Student: The target is a TIGR04076 family protein, or possibly one domain of it: MTETPDGDMDIYDLRVTVDRIEGRSVCGMAVGDHFELTDSAHLKLPDGQHFCVYALASVLPFLAAKQRDLAAGDWLAQDSHFACPDPEERLVMKVERTCRRRMNSADLT

The starting design is an 87-residue minibinder: SRYAPIARRLARAVKELEAEGIKEMDEKQVDAFMERLKREAGGNSFVIYLIDIAQHQAKFNMKEDGKVSTNIVMSLINAVIEEIGLQ

Predicted structure:
């Protein structure tokens, strides 16, 4: 039996993917563009690719909550979709929880 | 943390919303709730910005009848509370 040190918790990695663009891209985004959030706070982009900071800003407030265990009925426990507020782009992102990792709470701050 | 008092005020507002027992909210109800939360932010522009983003996401999730689940609204604000608690 593995004993959990004080402060250990399970944290999900996240993948944020552009699911659809219903208008015109104004930030050079395309469907399928993504980033990952790993190890609590490490933002990772494929091979030096870009992600629009305004699209990023529109999902950031919700990522910490999605990384945690949530009540089964919580809407954020699902693969939630988020919209960039730019009316010309109408960009929609899907946020998926991926790997579940054991981490210490001191490393999450 | 300077955010802890704000986080507590926002959490109280969410608890009060939950206690009302309203299952779905229309745009006027969402806007009124978000305006209350922005007042609770006490002029903190970062928290107000986060609430504005949550408000946009709540409206994005409205069904054809112009209503959104109260659970979605609460989930969005609880996520904002979690975010400011990390600052």
């Amino acid at each position: 039996m593995t004993e959990t040190p004080d402060g250990d918790m399970d944290i999900y990695d996240l993948r944020v993917t552009v699911d659809r663009i219903e208008g015109r891209s104004v930030c050079g985004m395309a469907v399928g563009d993504h980033f990952e959030l790993t190890d609590s706070a490490h933002l990772k982009l494929p091979d030096g690719q870009h992600f629009c900071v305004y699209a990023l800003a529109s999902v950031l407030p919700f990522l910490a909550a999605k990384q945690r265990d949530l009540a089964a009925g919580d809407w954020l426990a699902q693969d939630s979709h988020f919209a960039c507020p730019d009316p010309e782009e109408r960009l929609v992102m899907k946020v998926e929880r991926t790997c579940r990792r054991r981490m210490n709470s001191a490393d999450l701050t | 943390s300077r955010y802890a008092p704000i986080a507590r005020r926002l959490a109280r507002a969410v608890k009060e919303l939950e206690a009302e027992g309203i299952k779905e909210m229309d745009e006027k109800q969402v806007d009124a709730f978000m305006e209350r939360l922005k007042r609770e932010a006490g002029g903190n522009s970062f928290v107000i910005y986060l609430i504005d983003i949550a408000q946009h996401q709540a409206k994005f999730n409205m069904k054809e009848d112009g209503k959104v689940s109260t659970n979605i609204v609460m989930s969005l604000i609880n996520a904002v509370i979690e975010e400011i608690g990390l600052q």

Where do they meet?

Tutor: Binder helices 3 and 4 cover a site that includes the target's helical S58, P61, F62 and W75, strand residues H81 to A83, and loop residues R68 and P85. Every structure and outcome here is computed, not measured. Each mutant is compared with the baseline, the best design so far.

Student: Binder L50 rests on target P61. Binder Q57 hydrogen-bonds to the backbone of target S58 and A83 and lies against F62 and F82. Is L50V with Q57F a stronger binder?

Tutor: No, it is predicted to be far weaker, with no reliable binding arrangement. Phenylalanine cannot make those hydrogen bonds, though either edit could be responsible.

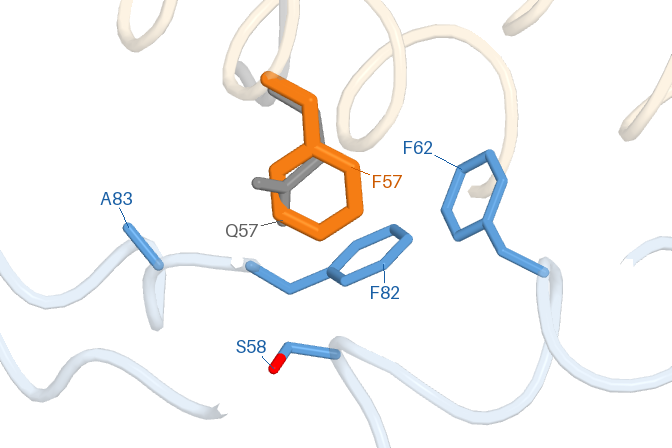
Q57F near target S58, F62, F82 and A83, with the old side chain gray, the new one orange and target residues blue. Here and below, any dashes link polar atoms that lie close in one sampled model; a bond that most other predictions lack is treated as absent in the text.

Student: True or false: Q57I with A79L, replacing that glutamine and an alanine against target F62, would cost binding.

Tutor: True, the predicted loss is large, and again no placement is convincing. Isoleucine lacks the amide, and leucine may crowd F62.

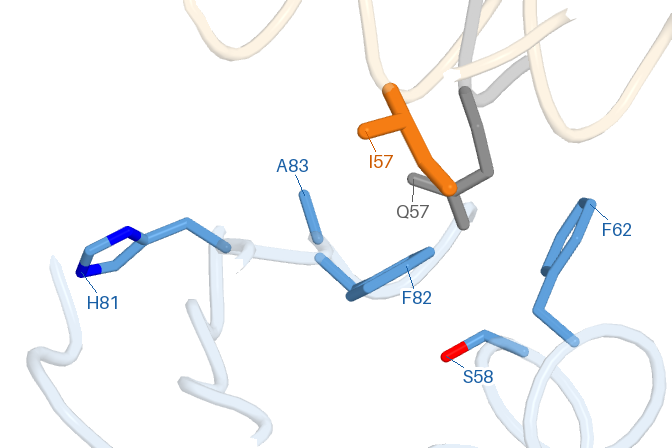
Q57I near target S58, F62, F82 and A83.

Student: Binder N61 only grazes target W75 and H81. Does N61Q enhance binding?

Tutor: Yes, in the prediction. Glutamine settles against W75 and hydrogen-bonds to the H81 backbone, probably because its extra methylene supplies the reach. This becomes the baseline.

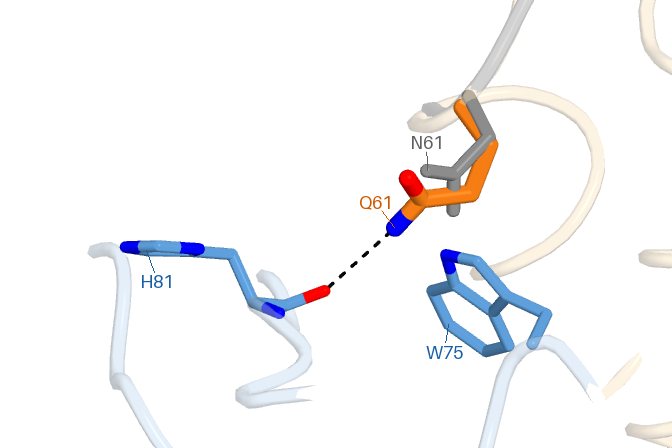
N61Q near target W75 and H81.

Student: Binder I48 has no steady contact, and H56 touches target P85. Is I48Q with H56Q stronger?

Tutor: No, it is predicted to bind about as well, so the baseline stays. Position 48 remains off the interface and Q56 just brushes P85, suggesting that histidine contributes little.

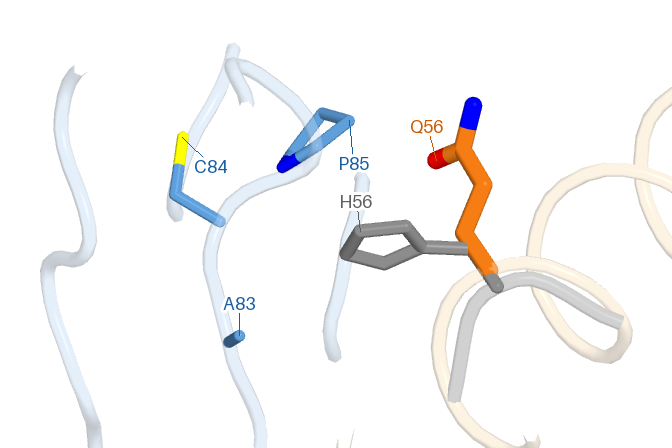
H56Q near target A83, C84 and P85.

Student: Binder I53 covers target S58, P61 and F62, while binder F60 covers target H81, F82, A83 and V92. True or false: I53Q with F60L would cost binding.

Tutor: True, predicted binding falls sharply. Q53 keeps only P61, L60 keeps only A83, and binder Q57 loses its bond to S58. Leucine probably covers the strand surface less well than a flat ring, but the edits are not separated.

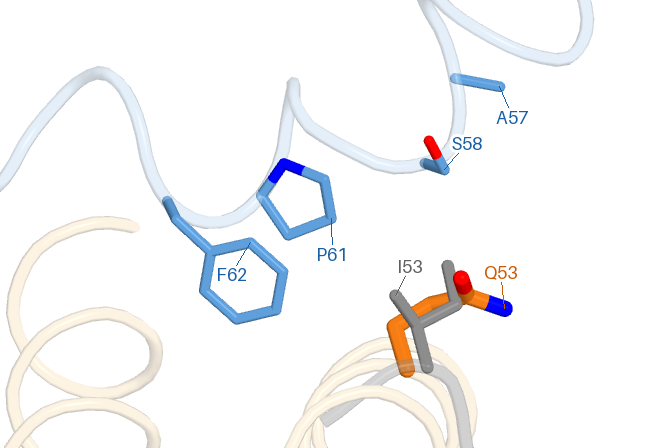
I53Q near target S58, P61 and F62.

Student: Does N44D with H56F enhance binding? Binder N44 is a loop residue without steady contact, and H56 touches target P85.

Tutor: Yes, predicted binding improves, and both edits enter the baseline. D44 stays off the interface, while F56 spreads across target A83, C84 and P85. A nonpolar ring plausibly suits that patch, although D44 may contribute.

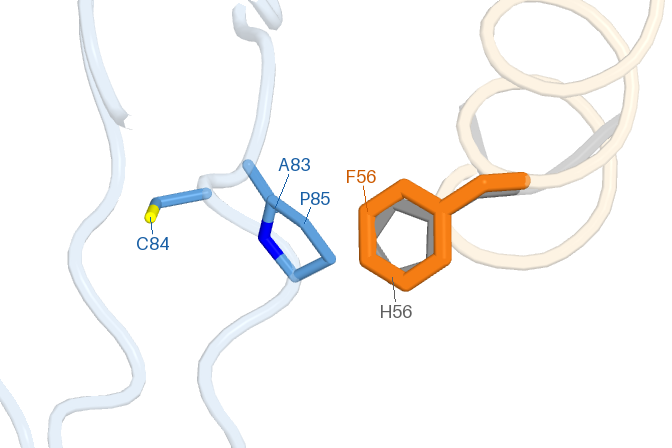
H56F near target A83, C84 and P85.

Student: Binder E82 touches target A64 and A65 and forms a salt bridge with R68. Binder E83 skims target L60, P61 and A64. Is E82Q with E83Y stronger?

Tutor: Yes, it is predicted to be stronger, and both edits carry forward. Q82 gives up the salt bridge and retains only faint contacts, while Y83 lies against P61. Placing a ring rather than a charge beside proline may outweigh the lost bridge.

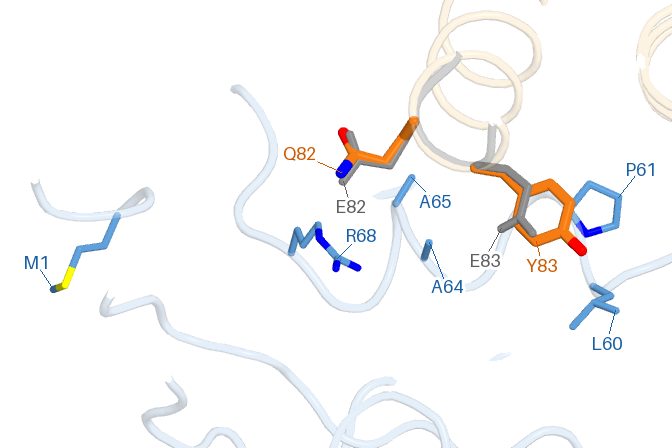
E82Q and E83Y near target L60, P61, A64, A65 and R68.

Student: Binder I72 leans on target W75, and binder L86 grazes target A64 and R68. True or false: I72F with L86Y would cost binding.

Tutor: True, the computed loss is large. F72 still meets W75, Y86 has no steady contact, and binder Q61 loses its contact with W75. The added bulk may disturb the fit around that tryptophan.

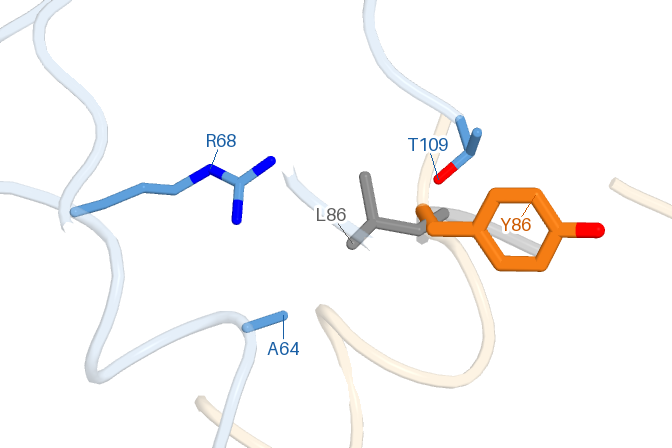
L86Y near target A64, R68 and T109.

Student: Binder A54 touches target F62, and loop residue K63 has no steady partner. Does A54L with K63G enhance binding?

Tutor: No, predicted binding is essentially unaltered. G63 makes no steady contact and L54 only brushes F62, but binder V80 and Q82 pick up target F62 and A65, perhaps compensating.

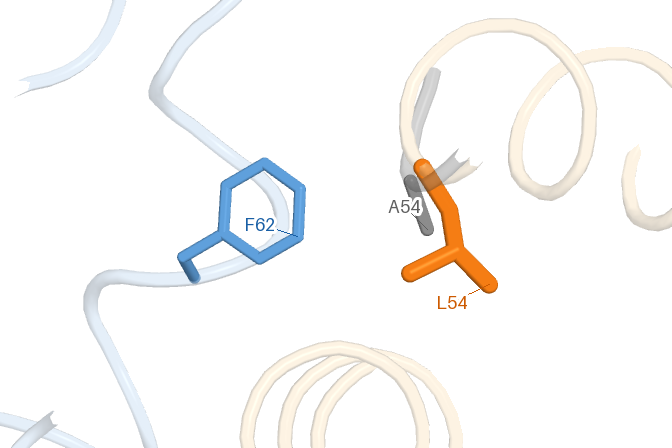
A54L near target F62.

Student: Binder L76 sits against target F62 and W75, and binder Y83 against target P61. Is L76F with Y83E stronger?

Tutor: No, it is predicted to be much weaker. F76 additionally reaches target L76 and F82, but E83 makes only glancing contacts and binder F60 loses target H81. Crowding, loss of the tyrosine, or both could be responsible.

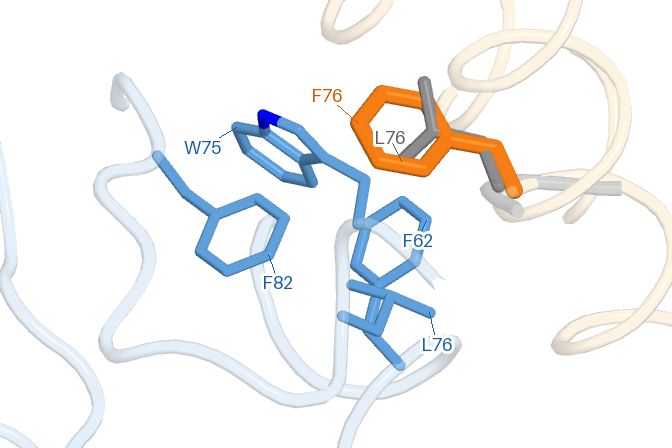
L76F near target F62, W75, L76 and F82.

Student: True or false: F60H with L76A would cost binding. These change the binder's ring on the target strands and its leucine against target F62 and W75.

Tutor: True, some predicted binding is lost. H60 retains only A83, and A76 only W75. Binder A54 and S75 also lose target F62 and L76, respectively. Both replacements probably bury less nonpolar surface.

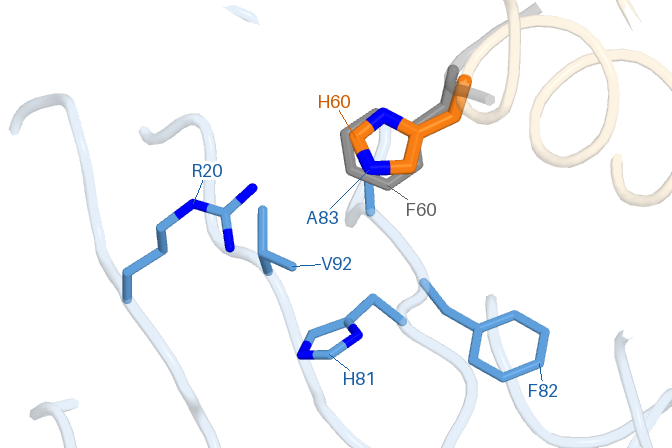
F60H near target H81, F82, A83 and V92.

Student: Binder Q61 engages target W75 and H81, and binder L76 meets target F62 and W75. Does Q61G with L76V enhance binding?

Tutor: No, it greatly reduces predicted binding, despite a new hydrogen bond from binder N71 to the target G73 backbone. V76 keeps both partners, while G61 keeps neither. Losing the amide may matter, and both replacements are poorer helix formers.

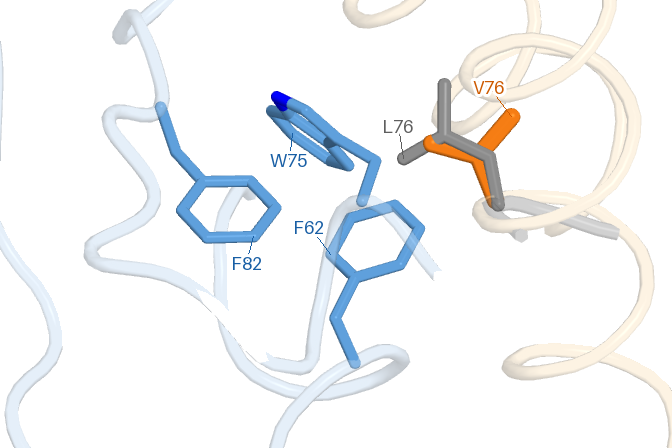
L76V near target F62, W75 and F82.

Student: Binder F56 spans target A83 to P85. Is F56A stronger when paired with Q61P, at the glutamine holding target W75 and H81?

Tutor: No, it is predicted to be weaker. Neither new residue has a steady contact, though the N71 bond appears again. Lost coverage is a likely cause, and proline may also strain helix 3.

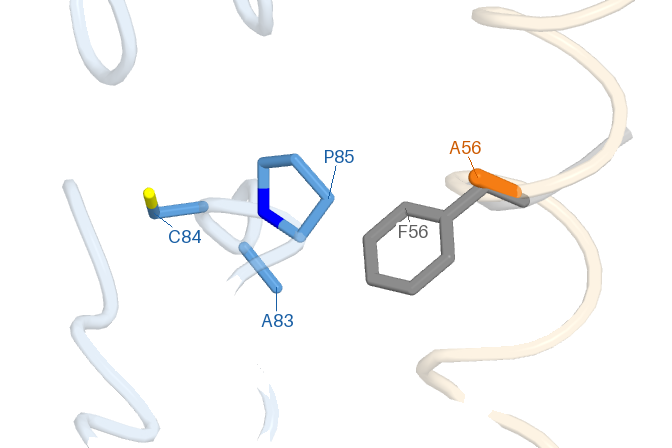
F56A near target A83, C84 and P85.

Student: True or false: A54L alone, at the alanine touching target F62, would cost binding.

Tutor: False, predicted binding is retained, without a gain. Leucine again grazes F62, and the binder's V80 and Q82 contacts reappear, so those shifts do not require K63G.

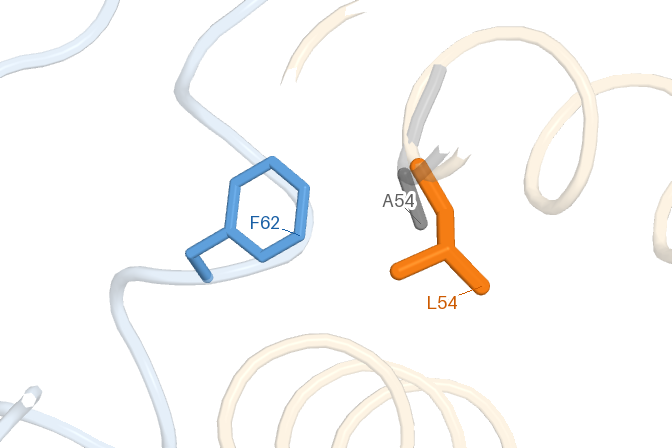
A54L near target F62.

Student: Binder L50 touches target P61, and binder L76 touches target F62 and W75. Does L50M with L76M enhance binding?

Tutor: No, predicted binding is about the same. Both methionines keep those partners, though binder F60 loses target H81 and binder S75 loses target L76. A flexible nonpolar chain seems an adequate substitute for leucine.

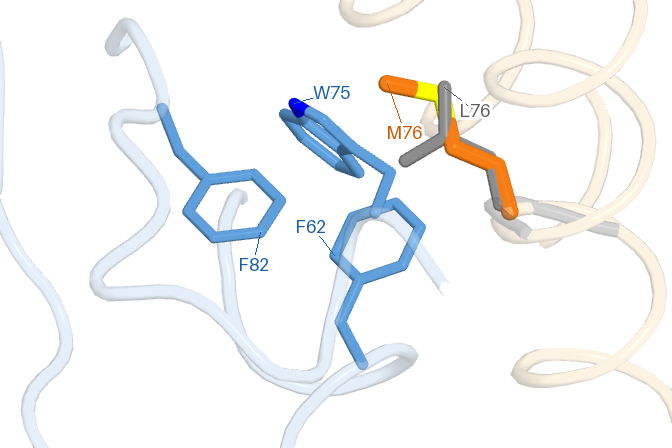
L76M near target F62, W75 and F82.

Student: Is I53E stronger? That isoleucine covers target S58, P61 and F62.

Tutor: No, it is predicted to bind about as well. E53 just skims S58 and F62, and binder Q57 loses its S58 bond, while binder N71 gains the G73 bond. The contacts do not fully explain this tolerance, but it suggests F60L drives the loss seen with I53Q.

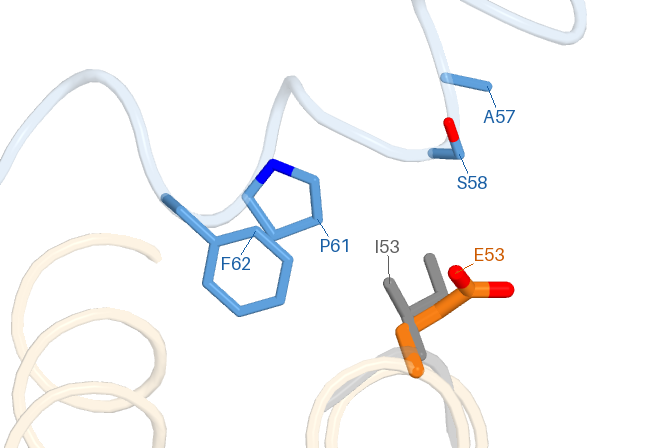
I53E near target S58, P61 and F62.

Student: Binder Q57 bonds to the backbone of target S58 and A83, and binder Q82 grazes target A64, A65 and R68. True or false: Q57V with Q82E would cost binding.

Tutor: True, predicted binding drops steeply. E82 restores the R68 salt bridge, and V57 still touches target F62 and F82, but both backbone hydrogen bonds are gone, which is the likelier cause.

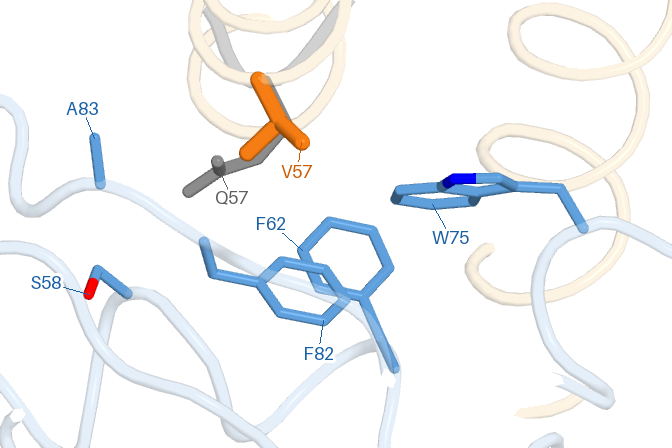
Q57V near target S58, F62, F82 and A83.

Student: Does Q57F alone, replacing that same hydrogen-bonding glutamine, enhance binding?

Tutor: No, it greatly reduces predicted binding. F57 touches target S58, F62 and F82 but makes neither hydrogen bond, and binder F60 loses target F82. Gains elsewhere do not compensate. Together with the isoleucine and valine mutants, this suggests that nonpolar contact cannot replace the amide.

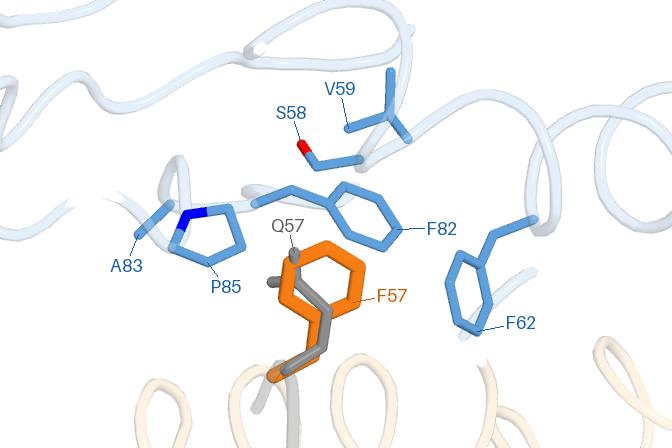
Q57F near target S58, F62, F82 and A83.

Student: Which design comes out best?

Tutor: The one carrying N44D, H56F, N61Q, E82Q and E83Y, predicted to bind far better than the start, with a confidently modelled interface: SRYAPIARRLARAVKELEAEGIKEMDEKQVDAFMERLKREAGGDSFVIYLIDIAQFQAKFQMKEDGKVSTNIVMSLINAVIQYIGLQ

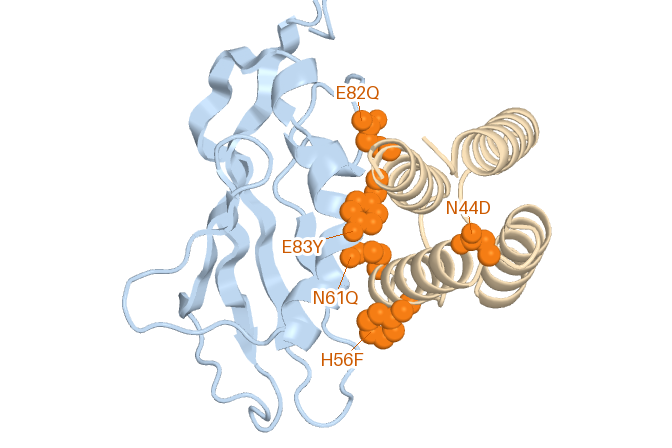
The final complex, with the target pale blue, the binder pale orange and side chains that differ from the start as orange spheres.

Student: What does this target want from a binder?

Tutor: The predictions favor glutamines at binder positions 57 and 61, reaching the target backbone at S58, A83 and H81. These have the clearest support, from single edits. Paired edits suggest phenylalanine at 60 over the strands, phenylalanine at 56 beside target P85, tyrosine at 83 against target P61, and leucine or methionine at 76 against target F62 and W75.

Binder positions 53 and 54 tolerate the single edits tried, and the salt bridge to target R68 appears dispensable. The predictions argue against nonpolar residues at 57 and, less directly, against glycine or proline at 61, smaller side chains at 60, and added aromatic bulk around target W75.